The starting design was an 85-residue helical minibinder, modelled lying across the strands and neighbouring helices of an Xcc1710-like domain-containing protein from Burkholderiales. All structures and binding effects here are computed predictions, not experimental findings.

Target sequence: MKLQPDNSGAHQGITAYGSAFVEVNGIRYTHSIIVMPEGPVRAWPAPSFAALTHACFQDLIQTLSGSAMIELLLFGSGARLRFPSPQLMTPFVERNIALETMDSHAACRTYNILAAEGRRVAAALLVGPDA

Starting binder: MSEEERELSEEFIRRAQRAFRKLARSTRDPEARAGARFYAEFPRYGAKYLALEPRGLIRRWELAGLNAEERAYYRRLLELFDEER

Folding the sequences together gives this model.
Amino acid sequence: MKLQPDNSGAHQGITAYGSAFVEVNGIRYTHSIIVMPEGPVRAWPAPSFAALTHACFQDLIQTLSGSAMIELLLFGSGARLRFPSPQLMTPFVERNIALETMDSHAACRTYNILAAEGRRVAAALLVGPDA
Amino acid sequence: MSEEERELSEEFIRRAQRAFRKLARSTRDPEARAGARFYAEFPRYGAKYLALEPRGLIRRWELAGLNAEERAYYRRLLELFDEER
């Protein structure tokens, strides 16, 4: 699926996706990633929903804390809607970052819309054959 | 108006909490049910979530092409929130 992100403001935009990849600014990723409007695409060591751990979400929180004040995280849960264990979400309460769960492709589309509106949004996307 | 004003209303927080409790009771999927319970257990956080995103996100979700199951879940949350006035 090709997407048409808004290029105003030099935001990182999601430009395509398929069953096992997401493309950001024309670069294809076949593993889980973290996308923010500014800064490089970051690898997210979360290979699948079943493999999610506290360490995965702590890594995500640290990545978000090192960037502009992110107010919303879109969690792309892979091929279908799956909610992470509530205990994994506790660090987001402490950091006051809202978390919204949807499948990874919906997260790609939602990210592009919100980022183009100037929202302080990040996407953490499960990507890959086992996502 | 600031986003804090929307999140600090006790009436809004309680309303959001009741909506998440009802969503948890009506959701079959165990993971989705557990997520709804989490927002009910942290009602200020659940209220922040609702204040920032669901009404705007539902509009954006329709534009983003959410599948039917995803749309039903989030529409149900907003229906419950509206019912809890």
């Amino acid at each position: 699926m090709k997407l048409q992100p808004d290029n105003s403001g030099a935001h990182q935009g999601i430009t395509a996706y398929g069953s096992a990849f997401v493309e950001v600014n024309g670069i294809r990723y076949t593993h889980s990633i973290i996308v923010m409007p500014e800064g490089p695409v970051r690898a997210w060591p979360a290979p699948s929903f079943a493999a999610l751990t506290h360490a995965c979400f702590q890594d995500l929180i640290q990545t978000l804390s090192g960037s502009a004040m992110i107010e919303l995280l879109l969690f792309g849960s892979g091929a279908r809607l799956r909610f992470p264990s509530p205990q994994l979400m506790t660090p987001f309460v402490e950091r006051n970052i809202a978390l919204e769960t949807m499948d990874s492709h919906a997260a790609c589309r939602t990210y592009n819309i919100l980022a183009a509106e100037g929202r302080r949004v990040a996407a953490a996307l499960l990507v890959g054959p086992d996502a | 108006m600031s986003e804090e004003e929307r999140e600090l209303s006790e009436e809004f927080i309680r309303r959001a909490q009741r909506a998440f409790r009802k969503l948890a009771r009506s959701t079959r999927d165990p993971e989705a049910r557990a997520g709804a319970r989490f927002y009910a257990e942290f009602p200020r956080y659940g209220a922040k979530y609702l204040a920032l995103e669901p009404r705007g996100l539902i509009r954006r979700w329709e534009l983003a092409g959410l599948n039917a199951e995803e749309r039903a879940y989030y529409r149900r949350l907003l229906e419950l929130f509206d019912e809890e006035r």

The binder's helix 2 covered a hydrophobic stretch of the target that included F83, P86, M89 and V93. Helix 3 crossed the target strand bearing E100 and reached the helix bearing I113, while helix 4 lay near target L81, F83 and D103. Each step below mutated the template, meaning the best design up to that point.

The first step, R60M in the binder, weakened predicted binding. On helix 3, the arginine had rested against target I113 and formed a salt bridge with E117. The methionine variant could not be placed reliably, so the cause of the loss remained uncertain, and the starting design stayed the template.

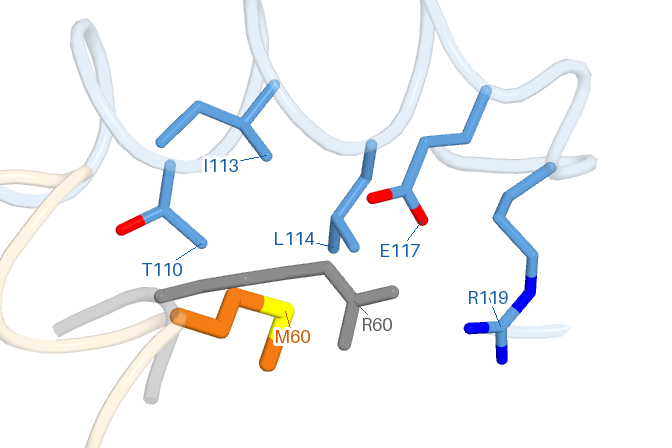
R60M laid onto the template's pose near target I113, L114 and E117, with the old side chain gray, the new one orange and target residues blue. Only one of the repeated predictions is pictured each time, with dashes for its possible hydrogen bonds; the discussion ignores those that don't recur across predictions.

Following G35A, L63R and Y74K, the complex showed improved binding in the model. Alanine gave helix 2 a methyl group against target F83, and R63 lay against target I113, which leucine had only grazed. On helix 4, K74 replaced tyrosine's hydrogen bonds to target E100 and the T101 backbone with a salt bridge to E100. Binder E31 also gained bonds to target R82 and the F83 backbone. The credit could not be divided, and all three mutations entered the template.

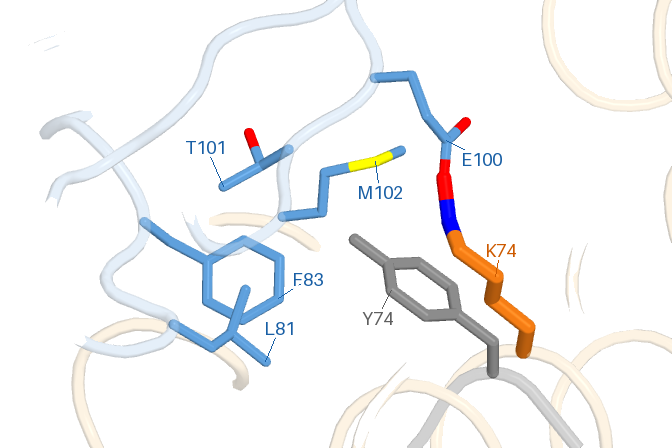
Y74K beside target E100, T101 and M102.

K48R did essentially nothing to predicted binding and was not kept. Both long, positive side chains reached from helix 3 to target N96, and arginine's added hydrogen bond to that residue's backbone brought no evident benefit.

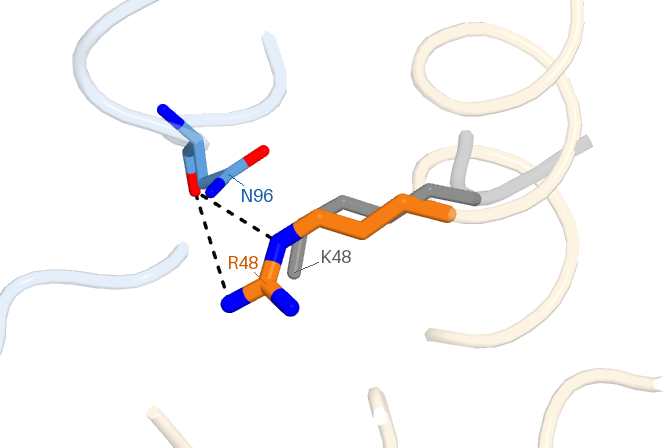
K48R beside target N96.

When F38Y, Y45Q and A64S were modelled together, they came out behind the template. Binder F38 and Y45 had covered the hydrophobic surface around target V93, while A64 touched target T110. No dependable pose emerged. Adding polarity at these sites may have hurt, but their effects could not be separated.

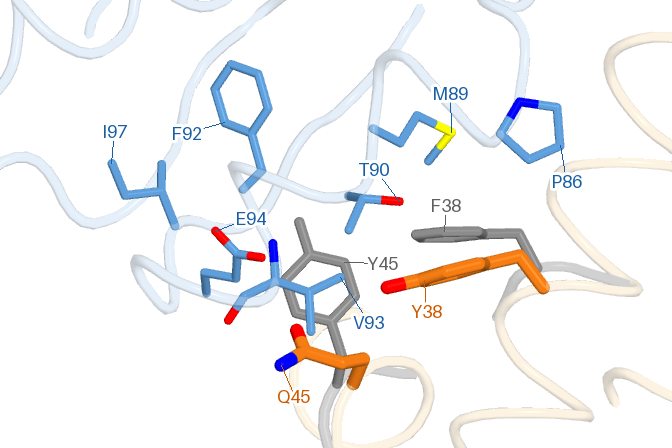
Y45Q and F38Y laid onto the template's pose near target P86, M89, F92 and V93.

The R60V variant showed improved predicted binding and became the template. Valine nestled against target I113 and L114, while binder R63 took over the salt bridge to target E117. A compact hydrophobic residue seemed to suit this spot. Methionine's earlier loss might have reflected its longer shape, or the absence of R63 in that design.

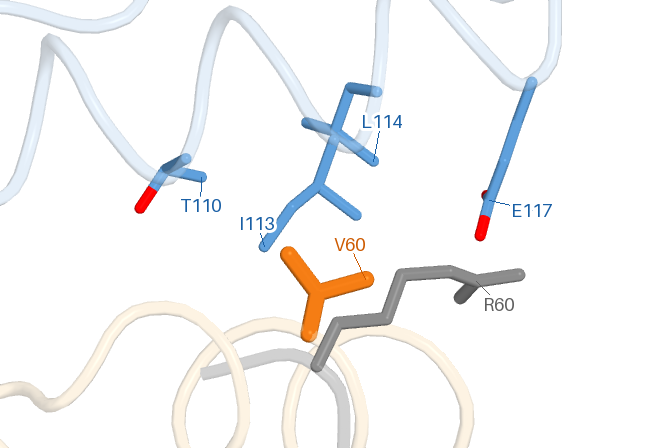
R60V among target T110, I113, L114 and E117.

For F38E, the computed result was a loss relative to the template. The helix 2 phenylalanine had spanned target P86, M89, T90 and V93, whereas glutamate reached only P86. The binder shifted, and its E31 traded target R82 for R80. A charged group was probably a poor cover for this largely nonpolar patch.

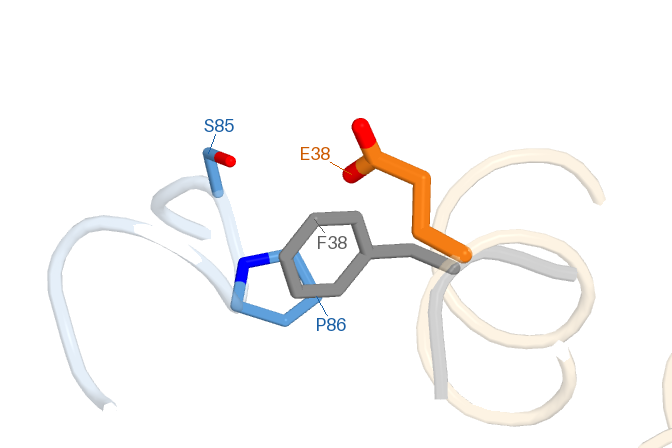
F38E near target S85 and P86, with the old binder laid onto the new pose.

Next, F42L, Y49E and A64E greatly weakened predicted binding. In the template, the loop residue F42 touched target V93, Y49 hydrogen-bonded to target E100, and A64 sat against target R109 and T110. Repulsion between the new E49 and target E100 was one plausible cause, though the variant gave no trustworthy pose to check.

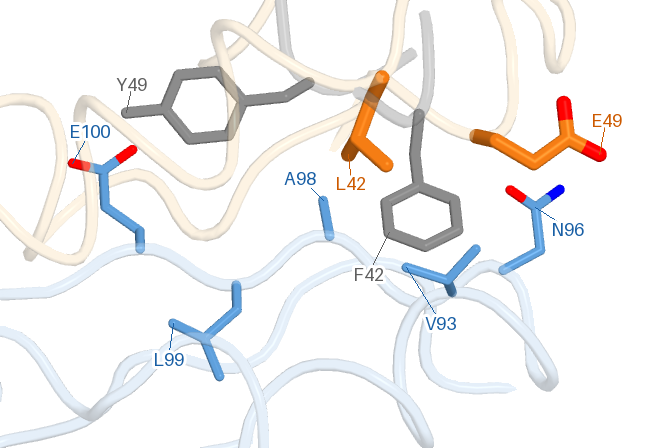
Y49E and F42L laid onto the template's pose near target V93, L99 and E100.

Following Y73D, the modelled complex showed impaired binding. The helix 4 tyrosine had leaned on target F83, but the short, charged aspartate found no stable partner. Binder E31 also lost its salt bridge to target R82, suggesting that the ring had helped steady this side of the interface.

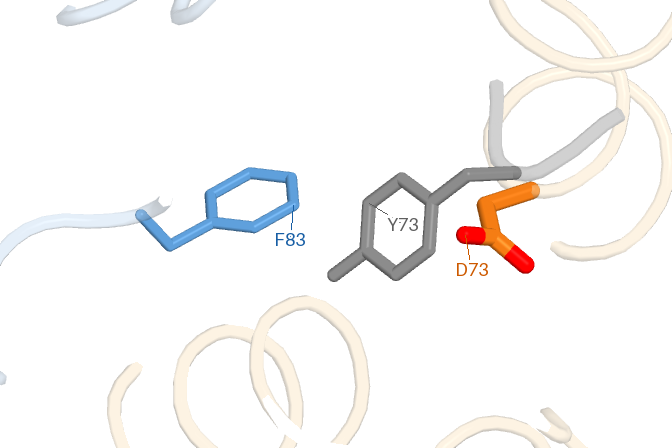
Y73D beside target F83.

What E53T did to predicted binding was improve it greatly. The helix 3 glutamate had made no lasting contact, whereas threonine fitted against target L72 and E100 and hydrogen-bonded to the latter. Its methyl and hydroxyl groups suited that mixed surface, and removing a negative charge near E100 probably helped too. Further along the helix, L57 gained contact with target L114, and W61 with target M102 and T110. The mutation joined the template.

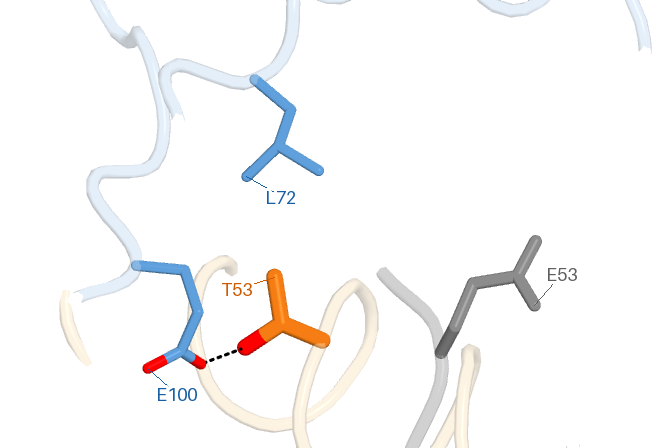
E53T near target L72 and E100, with the old binder laid onto the new pose.

Modelled together, D29P, E31R and A32G came out far behind the template, with no reliable pose. Binder E31 had paired with target R82, A32 had rested on target F83, and the loop residue D29 had just brushed that ring. Reversing the charge could have repelled R82, while proline and glycine might have disturbed the start of helix 2.

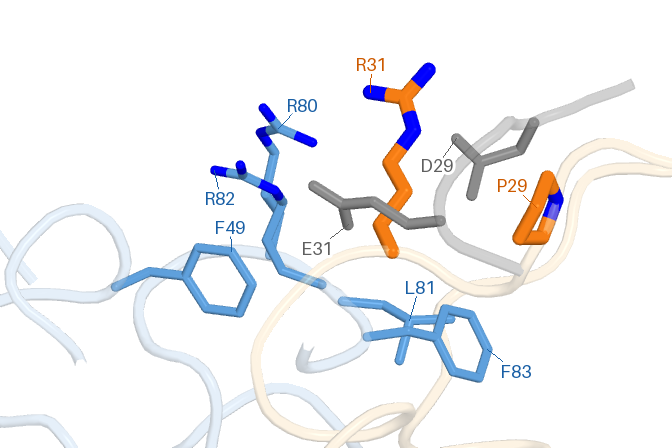
E31R and D29P laid onto the template's pose near target F49, R82 and F83.

The variant carrying A34L, F38Y and Y73H showed sharply reduced predicted binding. Leucine lost alanine's contact with target P86, and Y38 kept only P86 from the patch that phenylalanine had covered. Histidine still touched target F83. Extra bulk and a hydroxyl on helix 2 may have spoiled a close fit, although F38Y was never tried alone.

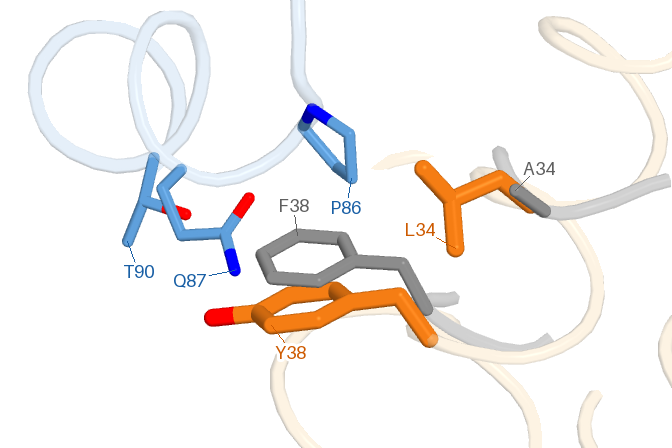
F38Y and A34L near target P86, Q87 and T90, with the old binder laid onto the new pose.

For P54R, the prediction was a large loss relative to the template. The helix 3 proline had scarcely reached target E100, and arginine made no steady contact, so direct contacts did not explain the result. The effect may have been indirect: binder R55 came close to the similarly charged target R119, and binder E31 parted from target R82.

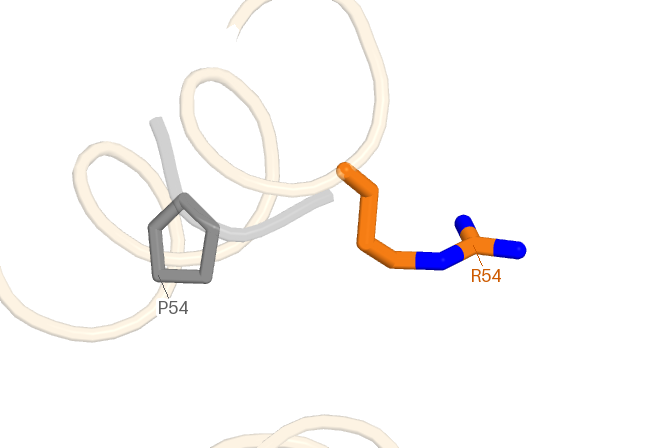
P54R, with the old binder laid onto the new pose.

Y45L in the binder weakened predicted binding. Leucine preserved this helix 3 position's packing against target F92, V93, I97 and A98, but could not replace tyrosine's hydrogen bonds to the backbone of target I97 and L99. Hydrophobic contact alone appeared insufficient here.

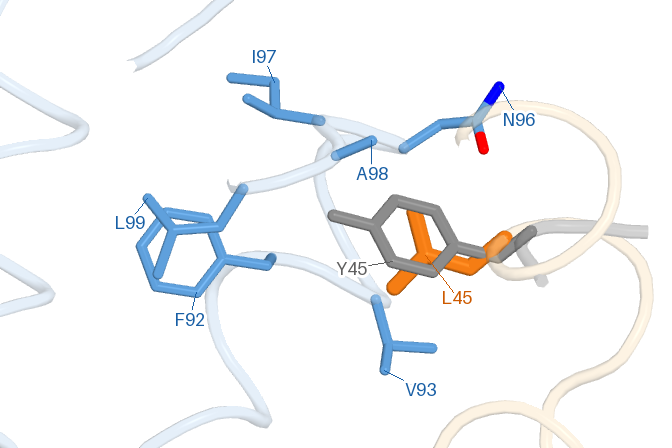
Y45L among target F92, V93, I97 and L99.

Following F42I, K48Y and K74M, the complex showed much poorer binding in the model. I42 still touched target V93, and Y48 kept the hydrogen bond to target N96 while also reaching A98. Methionine lay against target E100 but could not form a salt bridge. That missing charge pair was a likely contributor, though no variant isolated it.

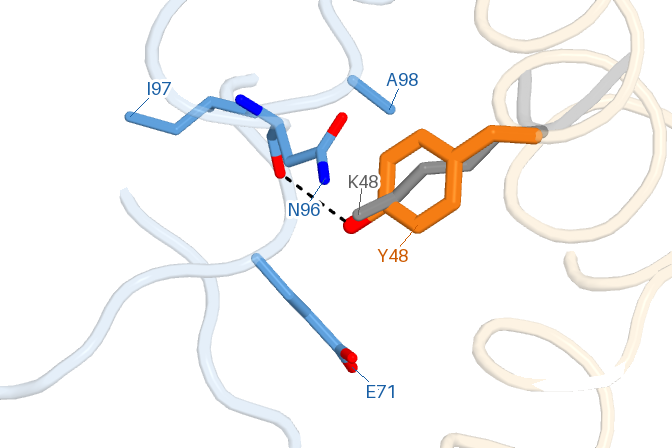
K48Y near target E71, N96, I97 and A98.

When E70F was modelled, it fell far behind the template. The helix 4 glutamate had touched target L81 and M102 and hydrogen-bonded to the D103 backbone, despite that residue's like charge. The variant's placement was uncertain, but losing the bond or adding a bulky ring may have outweighed any relief from repulsion.

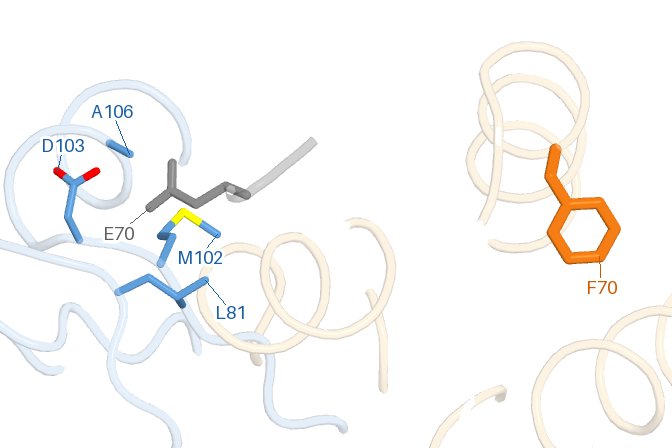
E70F laid onto the template's pose near target L81, M102 and D103.

The variant with D29M, E31W and R63Q showed reduced predicted binding. M29 had no steady partner, W31 left target F49, R82 and F83 for L81, and Q63 kept target I113 but lost E117. Giving up the salt bridges to R82 and E117 plausibly contributed, in unknown proportions.

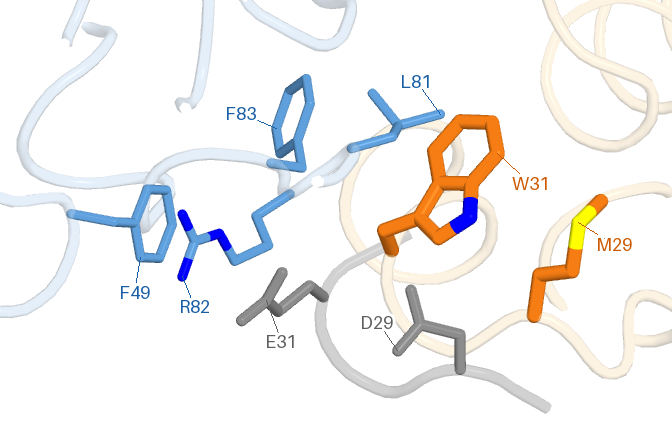
E31W and D29M near target F49, L81, R82 and F83.

The best design overall combined G35A, E53T, R60V, L63R and Y74K. It was predicted to bind far better than the start, with a confidently modelled interface.

Its sequence: MSEEERELSEEFIRRAQRAFRKLARSTRDPEARAAARFYAEFPRYGAKYLALTPRGLIRVWERAGLNAEERAYKRRLLELFDEER

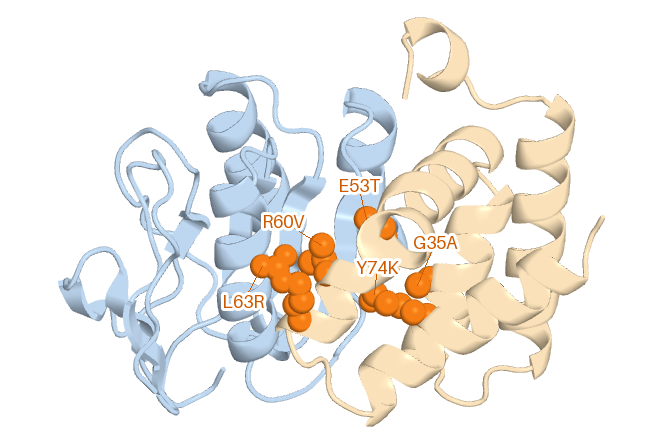
The whole final complex, with the target pale blue, the binder pale orange and the side chains that differ from the start as orange spheres.

Against this target, the predictions favor aromatic side chains over the hydrophobic surfaces: binder F38 on the patch from target P86 to V93, Y73 on target F83, and Y45 where its hydroxyl can reach the target backbone. They favor compact residues at binder positions 53 and 60, with threonine between target L72 and E100, and valine against target I113 and L114. Alanines at binder positions 32, 34, 35 and 64 also fit, though the evidence came only from combined mutations.

Around that packing, the favored design supplies matched polar partners. Binder Y49, T53 and K74 surround target E100, binder E31 and R63 pair with target R82 and E117 respectively, and binder E70 bonds to the target's D103 backbone. The predictions argue against acidic residues on the hydrophobic patches or facing target E100, and against swapping the binder's E70 for phenylalanine or its P54 for arginine.